User: The target is a Knr4/Smi1-like domain-containing protein from Bacteroidota.

Target sequence: MEIKHLNKLQENPTDGYSFNSPIPESEITELEVLFNDGKIFPHALRELMYLAGNFCYVLDYGIEDTPKKMQEFVREELKDTNQNINRPFYAIDTYNGNDQFLFIYLDEGNDPPVYQAQYYVENLGIYPITNSLSSYINDLIQRVKQGRNPF

Starting binder: SADMYAYYAMKHLLNFKAGIFPARSKKRGEGFMEKFIKFAEPEDAKKAAKLLAEGIRTNNFDPLIDFIEYLMSQLPKDVTFR

The two are predicted to dock like this:
């Protein structure tokens, strides 16, 4: 897979962090079937899965340990709180003990903006936090390099 | 690292104790404690696993909460979690 957006994520972290763990391209295709109606994910998301889909040292899947289970958790929690996101989306990160998540819309280009959502806020309190998935991840990598906690 | 999972586990177990969404809070507290056990130093993971199992058996997580509070007290004072 050609790495166009997430070049910095190819490097493993230094002391105190576990290494990134990929998922196979066949699993990326399965996620596209399940969560994007068989359409190809944004390229930056495919890169994220290819480099760090099983584990990413700057992202937090929350309680779940796999990409599929993380997506299922978010969708179940939306259902349980009578909320929804009416567009194709993919959750990439969690905050506040799974009360918040960050996500991308799958129809906003190959390096899409990142949004935040909160289950217990009316209409999820959705707003953009960064202009692109790559800038979000690069900012977290820089925090680690500066000795800061990415979480 | 593992300290964040312990912090979140404590958050949810305290909600369970307070009766705030207790079924969900218990499940989330248990889930984050399992994450802590997976990533923590072996000695801490072993103590946490024992206390988690006891909490599940007795439906009383006070000993586990006390252990997590001890772990949090050992962190540098400027540590924060997202």
């Amino acid at each position: 897979m050609e790495i166009k957006h997430l070049n910095k994520l190819q490097e493993n972290p230094t002391d105190g962090y576990s290494f990134n763990s990929p998922i196979p391209e066949s699993e990326i295709t399965e996620l596209e079937v399940l969560f994007n109606d068989g359409k190809i994910f944004p390229h930056a998301l495919r890169e994220l899965m290819y480099l760090a889909g099983n584990f990413c040292y700057v992202l937090d899947y929350g309680i779940e340990d796999t990409p599929k289970k993380m997506q299922e958790f978010v969708r179940e929690e939306l259902k349980d709180t009578n909320q929804n996101i009416n567009r194709p989306f993919y959750a990439i990160d969690t905050y506040n003990g799974n009360d918040q998540f960050l996500f991308i819309y799958l129809d906003e280009g190959n390096d899409p903006p990142v949004y935040q959502a909160q289950y217990y806020v009316e209409n999820l309190g959705i707003y953009p936090i960064t202009n692109s998935l790559s800038s979000y991840i690069n900012d977290l990598i820089q925090r680690v390099k500066q000795g800061r906690n990415p979480f | 690292s593992a300290d964040m999972y312990a912090y979140y586990a404590m958050k949810h177990l305290l909600n369970f104790k307070a009766g705030i969404f207790p079924a969900r809070s218990k499940k989330r507290g248990e889930g984050f404690m399992e994450k802590f056990i997976k990533f923590a130093e072996p000695e801490d993971a072993k103590k946490a696993a024992k206390l988690l199992a006891e909490g599940i058996r007795t439906n009383n997580f006070d000993p586990l909460i006390d252990f997590i509070e001890y772990l949090m007290s050992q962190l540098p004072k400027d540590v924060t979690f997202r």

All structures and outcomes here come from computational prediction, not from measurement. What does F32L do in the binder?

Advisor: It scores below the starting design. On helix 2, F32 rests against the target's G62, I63, G97 and N98, and with leucine the binder cannot be placed reliably. In this sequence context, the broad ring may help seat the helix across the two loops.

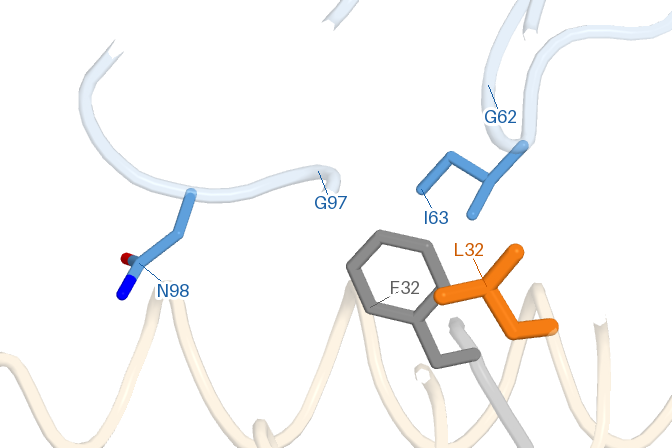
F32L beside target G62, I63, G97 and N98, with the old side chain gray, the new one orange and target residues blue. Dashes in these pictures mark polar contacts in a single prediction; only those that persist from model to model count as bonds in the text.

User: What about R24P?

Advisor: Predicted affinity falls sharply. R24, on helix 2, forms a salt bridge with target E77 and both lies against and hydrogen-bonds to target Y120. The variant has no dependable pose. Proline cannot supply those polar bonds and may also distort the helix.

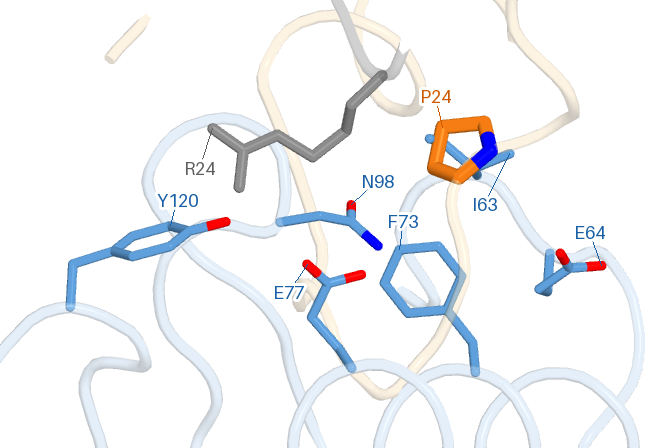
R24P overlaid on the starting pose, near target E77, N98 and Y120.

User: And Y5W + Y8E, on helix 1?

Advisor: That is a large predicted loss. Y5 only grazes target D60, while Y8 lies against target N96 and G97. The variant's placement is uncertain. Trading a packed ring for a negative charge near an acidic surface could be costly, but this pair does not separate the two changes.

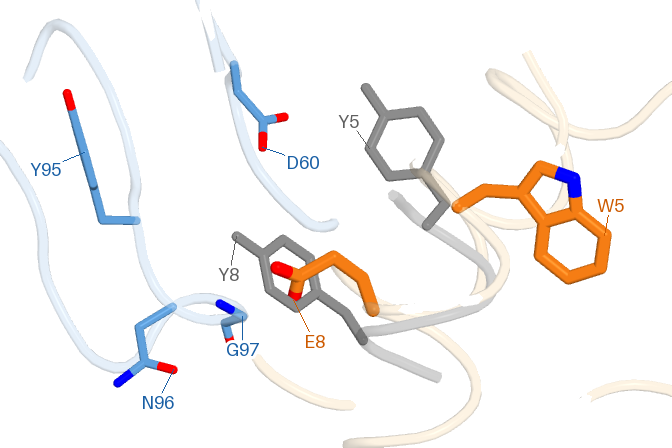
Y5W + Y8E superimposed on the starting pose, with target D60, N96 and G97.

User: How does K35Y fare?

Advisor: It scores far below the start. From helix 2, K35 runs along target I63, hydrogen-bonds to the backbone of target G62 and E64, and pairs with target D65. No convincing pose emerges with tyrosine, which suggests that this loop suits a flexible chain with a positive tip.

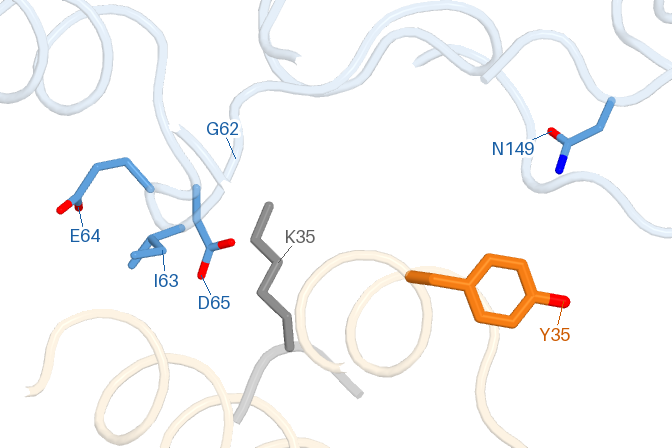
K35Y laid over the starting pose, beside target G62, I63, E64 and D65.

User: What happens with R28L + F32Q?

Advisor: Predicted affinity falls steeply. On helix 2, R28 touches target I63 and N98 and forms salt bridges with target E77 and D99. The variant removes that charge and turns the nearby F32 ring into a polar amide. Its docking is unresolved, and neither change can be blamed alone.

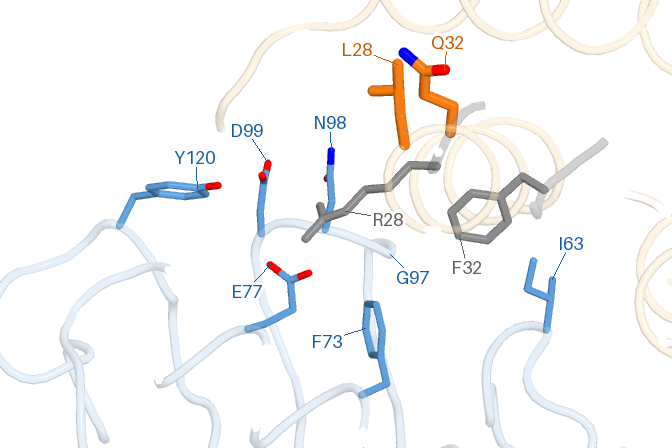
R28L + F32Q among target I63, F73, E77, N98 and D99.

User: And R24Y?

Advisor: This is a predicted loss, with no settled pose. Tyrosine could in principle stack on target Y120, but it cannot replace arginine's salt bridge to target E77. Together with the proline result, this points to a preference for arginine's charge and reach.

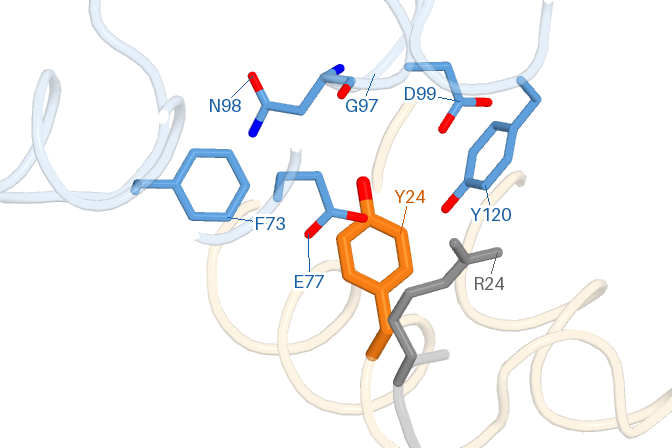
R24Y with target E77, D99 and Y120.

User: What does F21N + R28I give?

Advisor: Predicted affinity rises, making this the best design so far. I28 gives up arginine's salt bridges, keeps its contacts with target I63 and N98, and adds target F73, while binder R24 gains a hydrogen bond to the target's N98 backbone. In a binder loop, N21 just brushes target Y120, where F21 has no steady contact. A nonpolar side chain plausibly suits the I63 and F73 patch, though either change could contribute. Both carry forward.

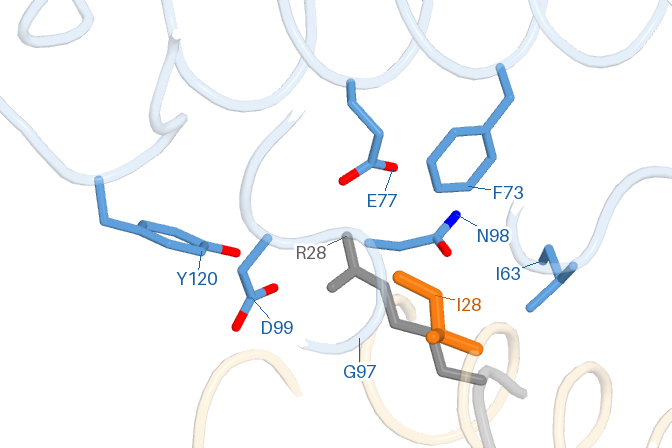
R28I beside target I63, F73, E77, N98 and D99.

User: How about R82F on that design?

Advisor: It scores far below the best design so far. R82, at the end of the binder's tail, forms a salt bridge with target D93, hydrogen-bonds to target Y95, nestles against Y95 and F151, and pairs backbones with target N96. Phenylalanine leaves the pose uncertain, so nonpolar bulk seems insufficient here.

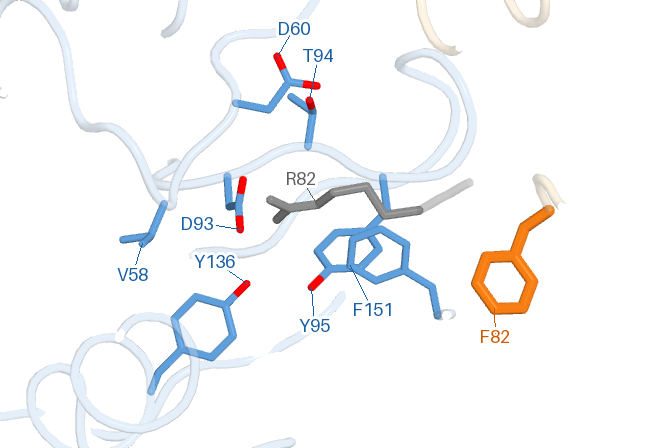
R82F overlaid on the earlier pose, near target D93, Y95 and F151.

User: And M4R + R82E?

Advisor: The pair brings a predicted loss. On helix 1, M4 only skims target D60, whereas R4 forms a salt bridge with it and touches target F151. E82, however, retains only the backbone bond to target N96, and binder R24 and I28 lose contacts with target N98. The losses probably outweigh the new bridge.

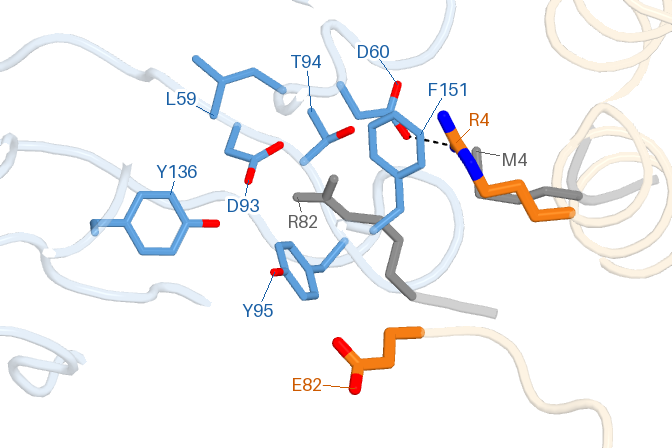
M4R + R82E with target D60, D93, Y95 and F151.

User: What comes of K27M + R82M?

Advisor: Predicted affinity falls a long way, and no reliable complex is modelled. K27, on helix 2, pairs with target E77, as R82 does with target D93. Methionine is long but uncharged, so it can make neither salt bridge. How the cost divides is unknown.

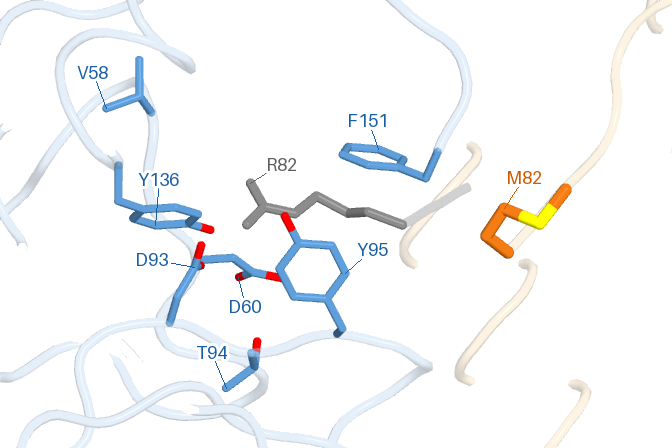
R82M superimposed on the earlier pose, beside target D93, Y95 and F151.

User: What about F32G + F81E?

Advisor: A large predicted loss follows, with the pose undetermined. Glycine removes the side chain covering target I63 and its neighbours and may loosen helix 2. In the tail, F81 has only a glancing contact with target F151, but the added negative charge could also matter.

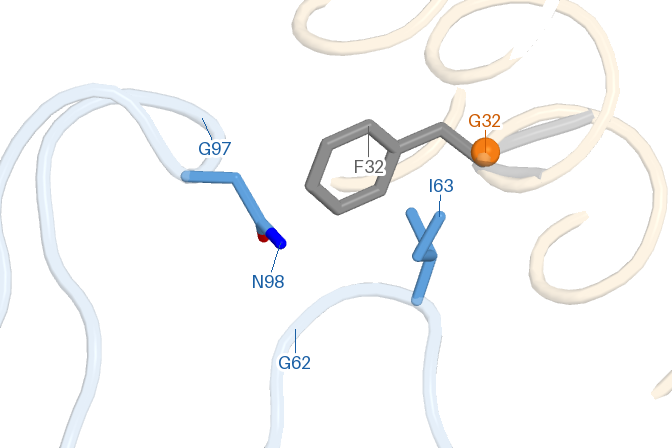
F32G laid over the earlier pose, with target G62, I63, G97 and N98.

User: How does Y8E do alone?

Advisor: It scores below the best design so far. E8 trades tyrosine's packing on target N96 and G97 for a hydrogen bond to the G97 backbone, and sits near the like-charged target D60. Binder H12 and T80 gain contacts with target G97 and N149, respectively, but binder K11 loses its bridge to target D99, and R82 its backbone bond to target N96. Repulsion and lost packing are likely contributors.

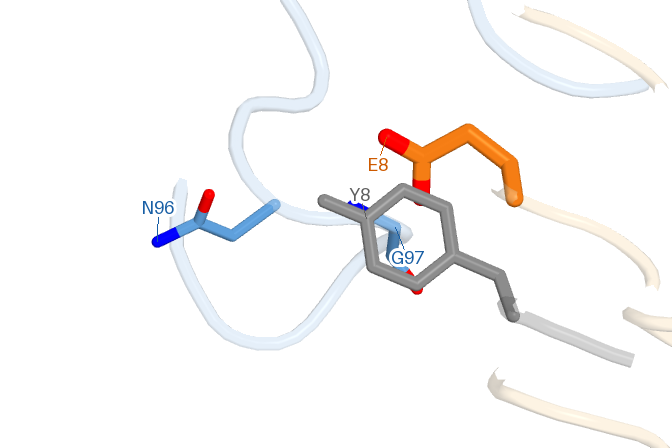
Y8E next to target N96 and G97.

User: And K11M + N21M?

Advisor: Predicted affinity falls heavily, and the binder finds no clear placement. K11, on helix 1, hydrogen-bonds to target N96 and forms a salt bridge with target D99, using an amino group that methionine lacks. N21 hardly reaches target Y120, so K11M is the likelier cause, although it is not isolated.

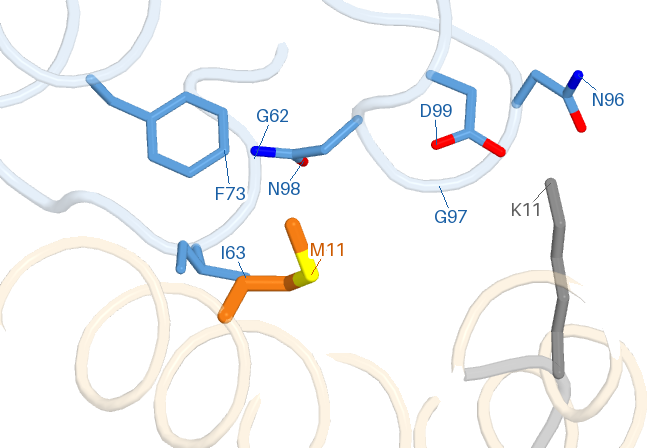
K11M overlaid on the earlier pose, near target N96, G97 and D99.

User: What does Y5H + I28L do?

Advisor: It yields a predicted gain and becomes the best design so far. H5 grazes target D60 much as tyrosine does, and L28 meets the same target residues as isoleucine: I63, F73 and N98. Binder K27 now also leans on target I63. Such similar contacts do not clearly explain the gain or show which change supplies it.

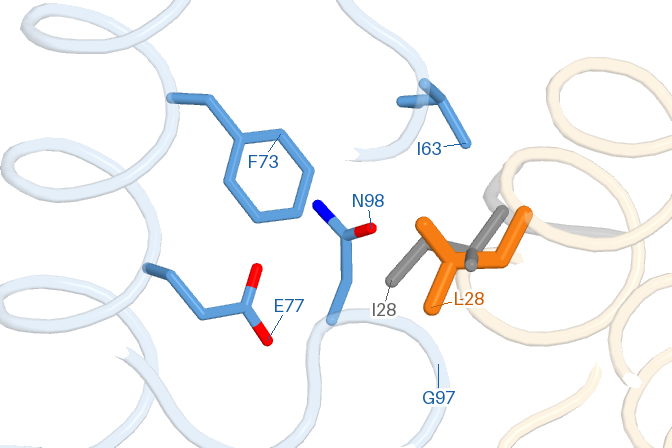
I28L against target I63, F73 and N98.

User: What does F32L do in this background?

Advisor: Predicted affinity rises sharply, and this is now the best design so far. L32 keeps only target I63 from the ring's contacts. Binder H5 gains a hydrogen bond to target D60, while binder K11 loses its bonds to the side chains of target N96 and D99, and binder K27 leaves target I63. These shifts do not account for so large a gain. The same change scores below the start when made there, so its effect apparently depends on the accumulated changes at binder positions 5, 21 and 28. L28, one helical turn away, is a plausible partner.

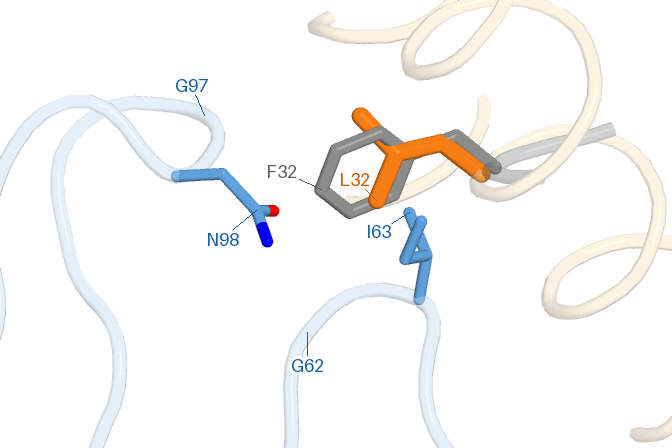
F32L with target G62, I63, G97 and N98.

User: How about S1T + K35R?

Advisor: That variant scores below the best design so far. At the binder's N-terminus, threonine touches target F151 just as serine does. R35 keeps target I63 and the bond to G62, but loses the E64 backbone bond and the D65 salt bridge. Binder K38 also loses its bridge to target D65. Lysine's compact tip may fit this loop better, though S1T could contribute.

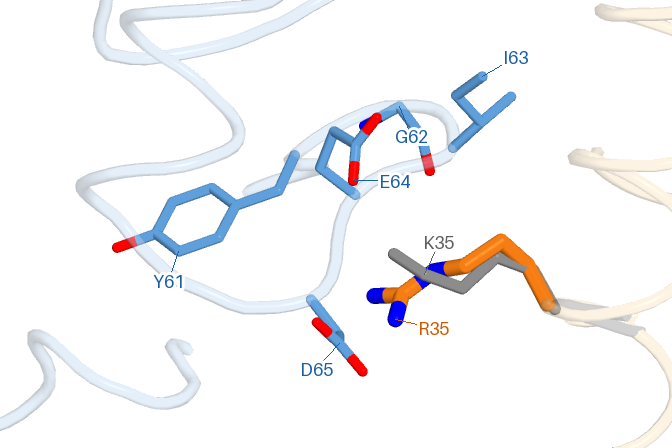
K35R beside target G62, I63, E64 and D65.

User: And L32I + R82W?

Advisor: The result is a large predicted loss, without a trustworthy pose. Tryptophan cannot reproduce R82's salt bridge to target D93 and may fit poorly by target Y95 and F151. Isoleucine branches closer to the backbone than L32 and could also disturb the contact with target I63.

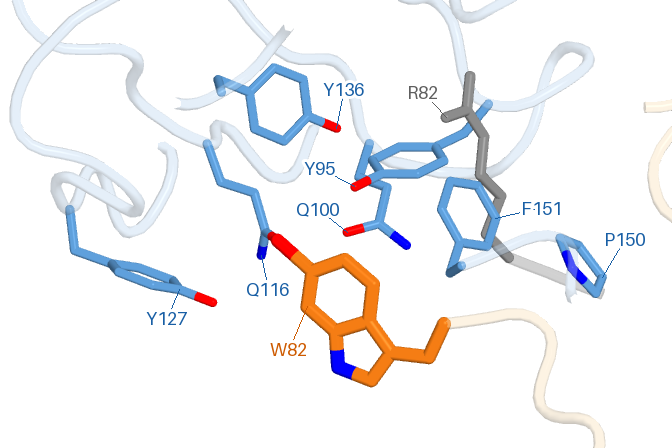
R82W superimposed on the earlier pose, near target Y95, P150 and F151.

User: Which design is best overall?

Advisor: The one carrying Y5H + F21N + R28L + F32L, which scores far above the start and has a confidently predicted interface.

Final sequence: SADMHAYYAMKHLLNFKAGINPARSKKLGEGLMEKFIKFAEPEDAKKAAKLLAEGIRTNNFDPLIDFIEYLMSQLPKDVTFR

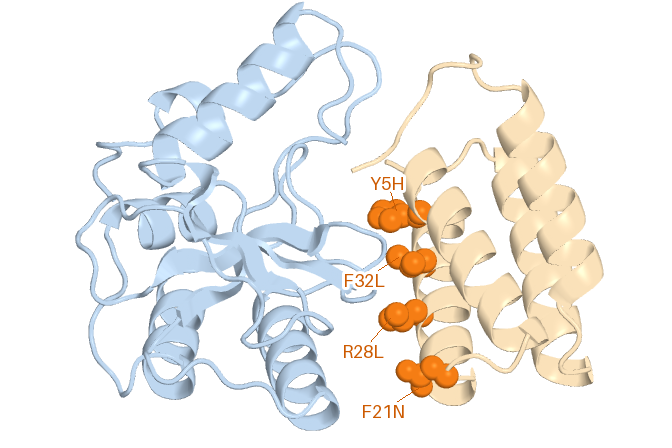
The whole final complex, with the target pale blue, the binder pale orange and the side chains that differ from the start as orange spheres.

User: What does this target want from a binder?

Advisor: The predictions favor nonpolar packing around target I63 and F73, bordered by positive charges. On binder helix 2, that means leucine at 28 and 32, although L32 is favored only with the other retained changes present. Around them, R24 reaches target E77, D99 and Y120, K27 pairs with target E77, K35 and K38 engage target D65, and F39 rests on target F55.

On helix 1, the favored design has Y8 and H12 against the target's N96 and G97 loop, with M4 and H5 at target D60. In the tail, the predictions favor arginine at 82, pairing with target D93 while lying against Y95 and F151.

They disfavor glutamate at binder position 8, proline or tyrosine at 24, and every variant that replaces K35 or R82. Variants with glycine, glutamine or isoleucine at 32, or methionine at 11, also score far lower, though each carries a second change.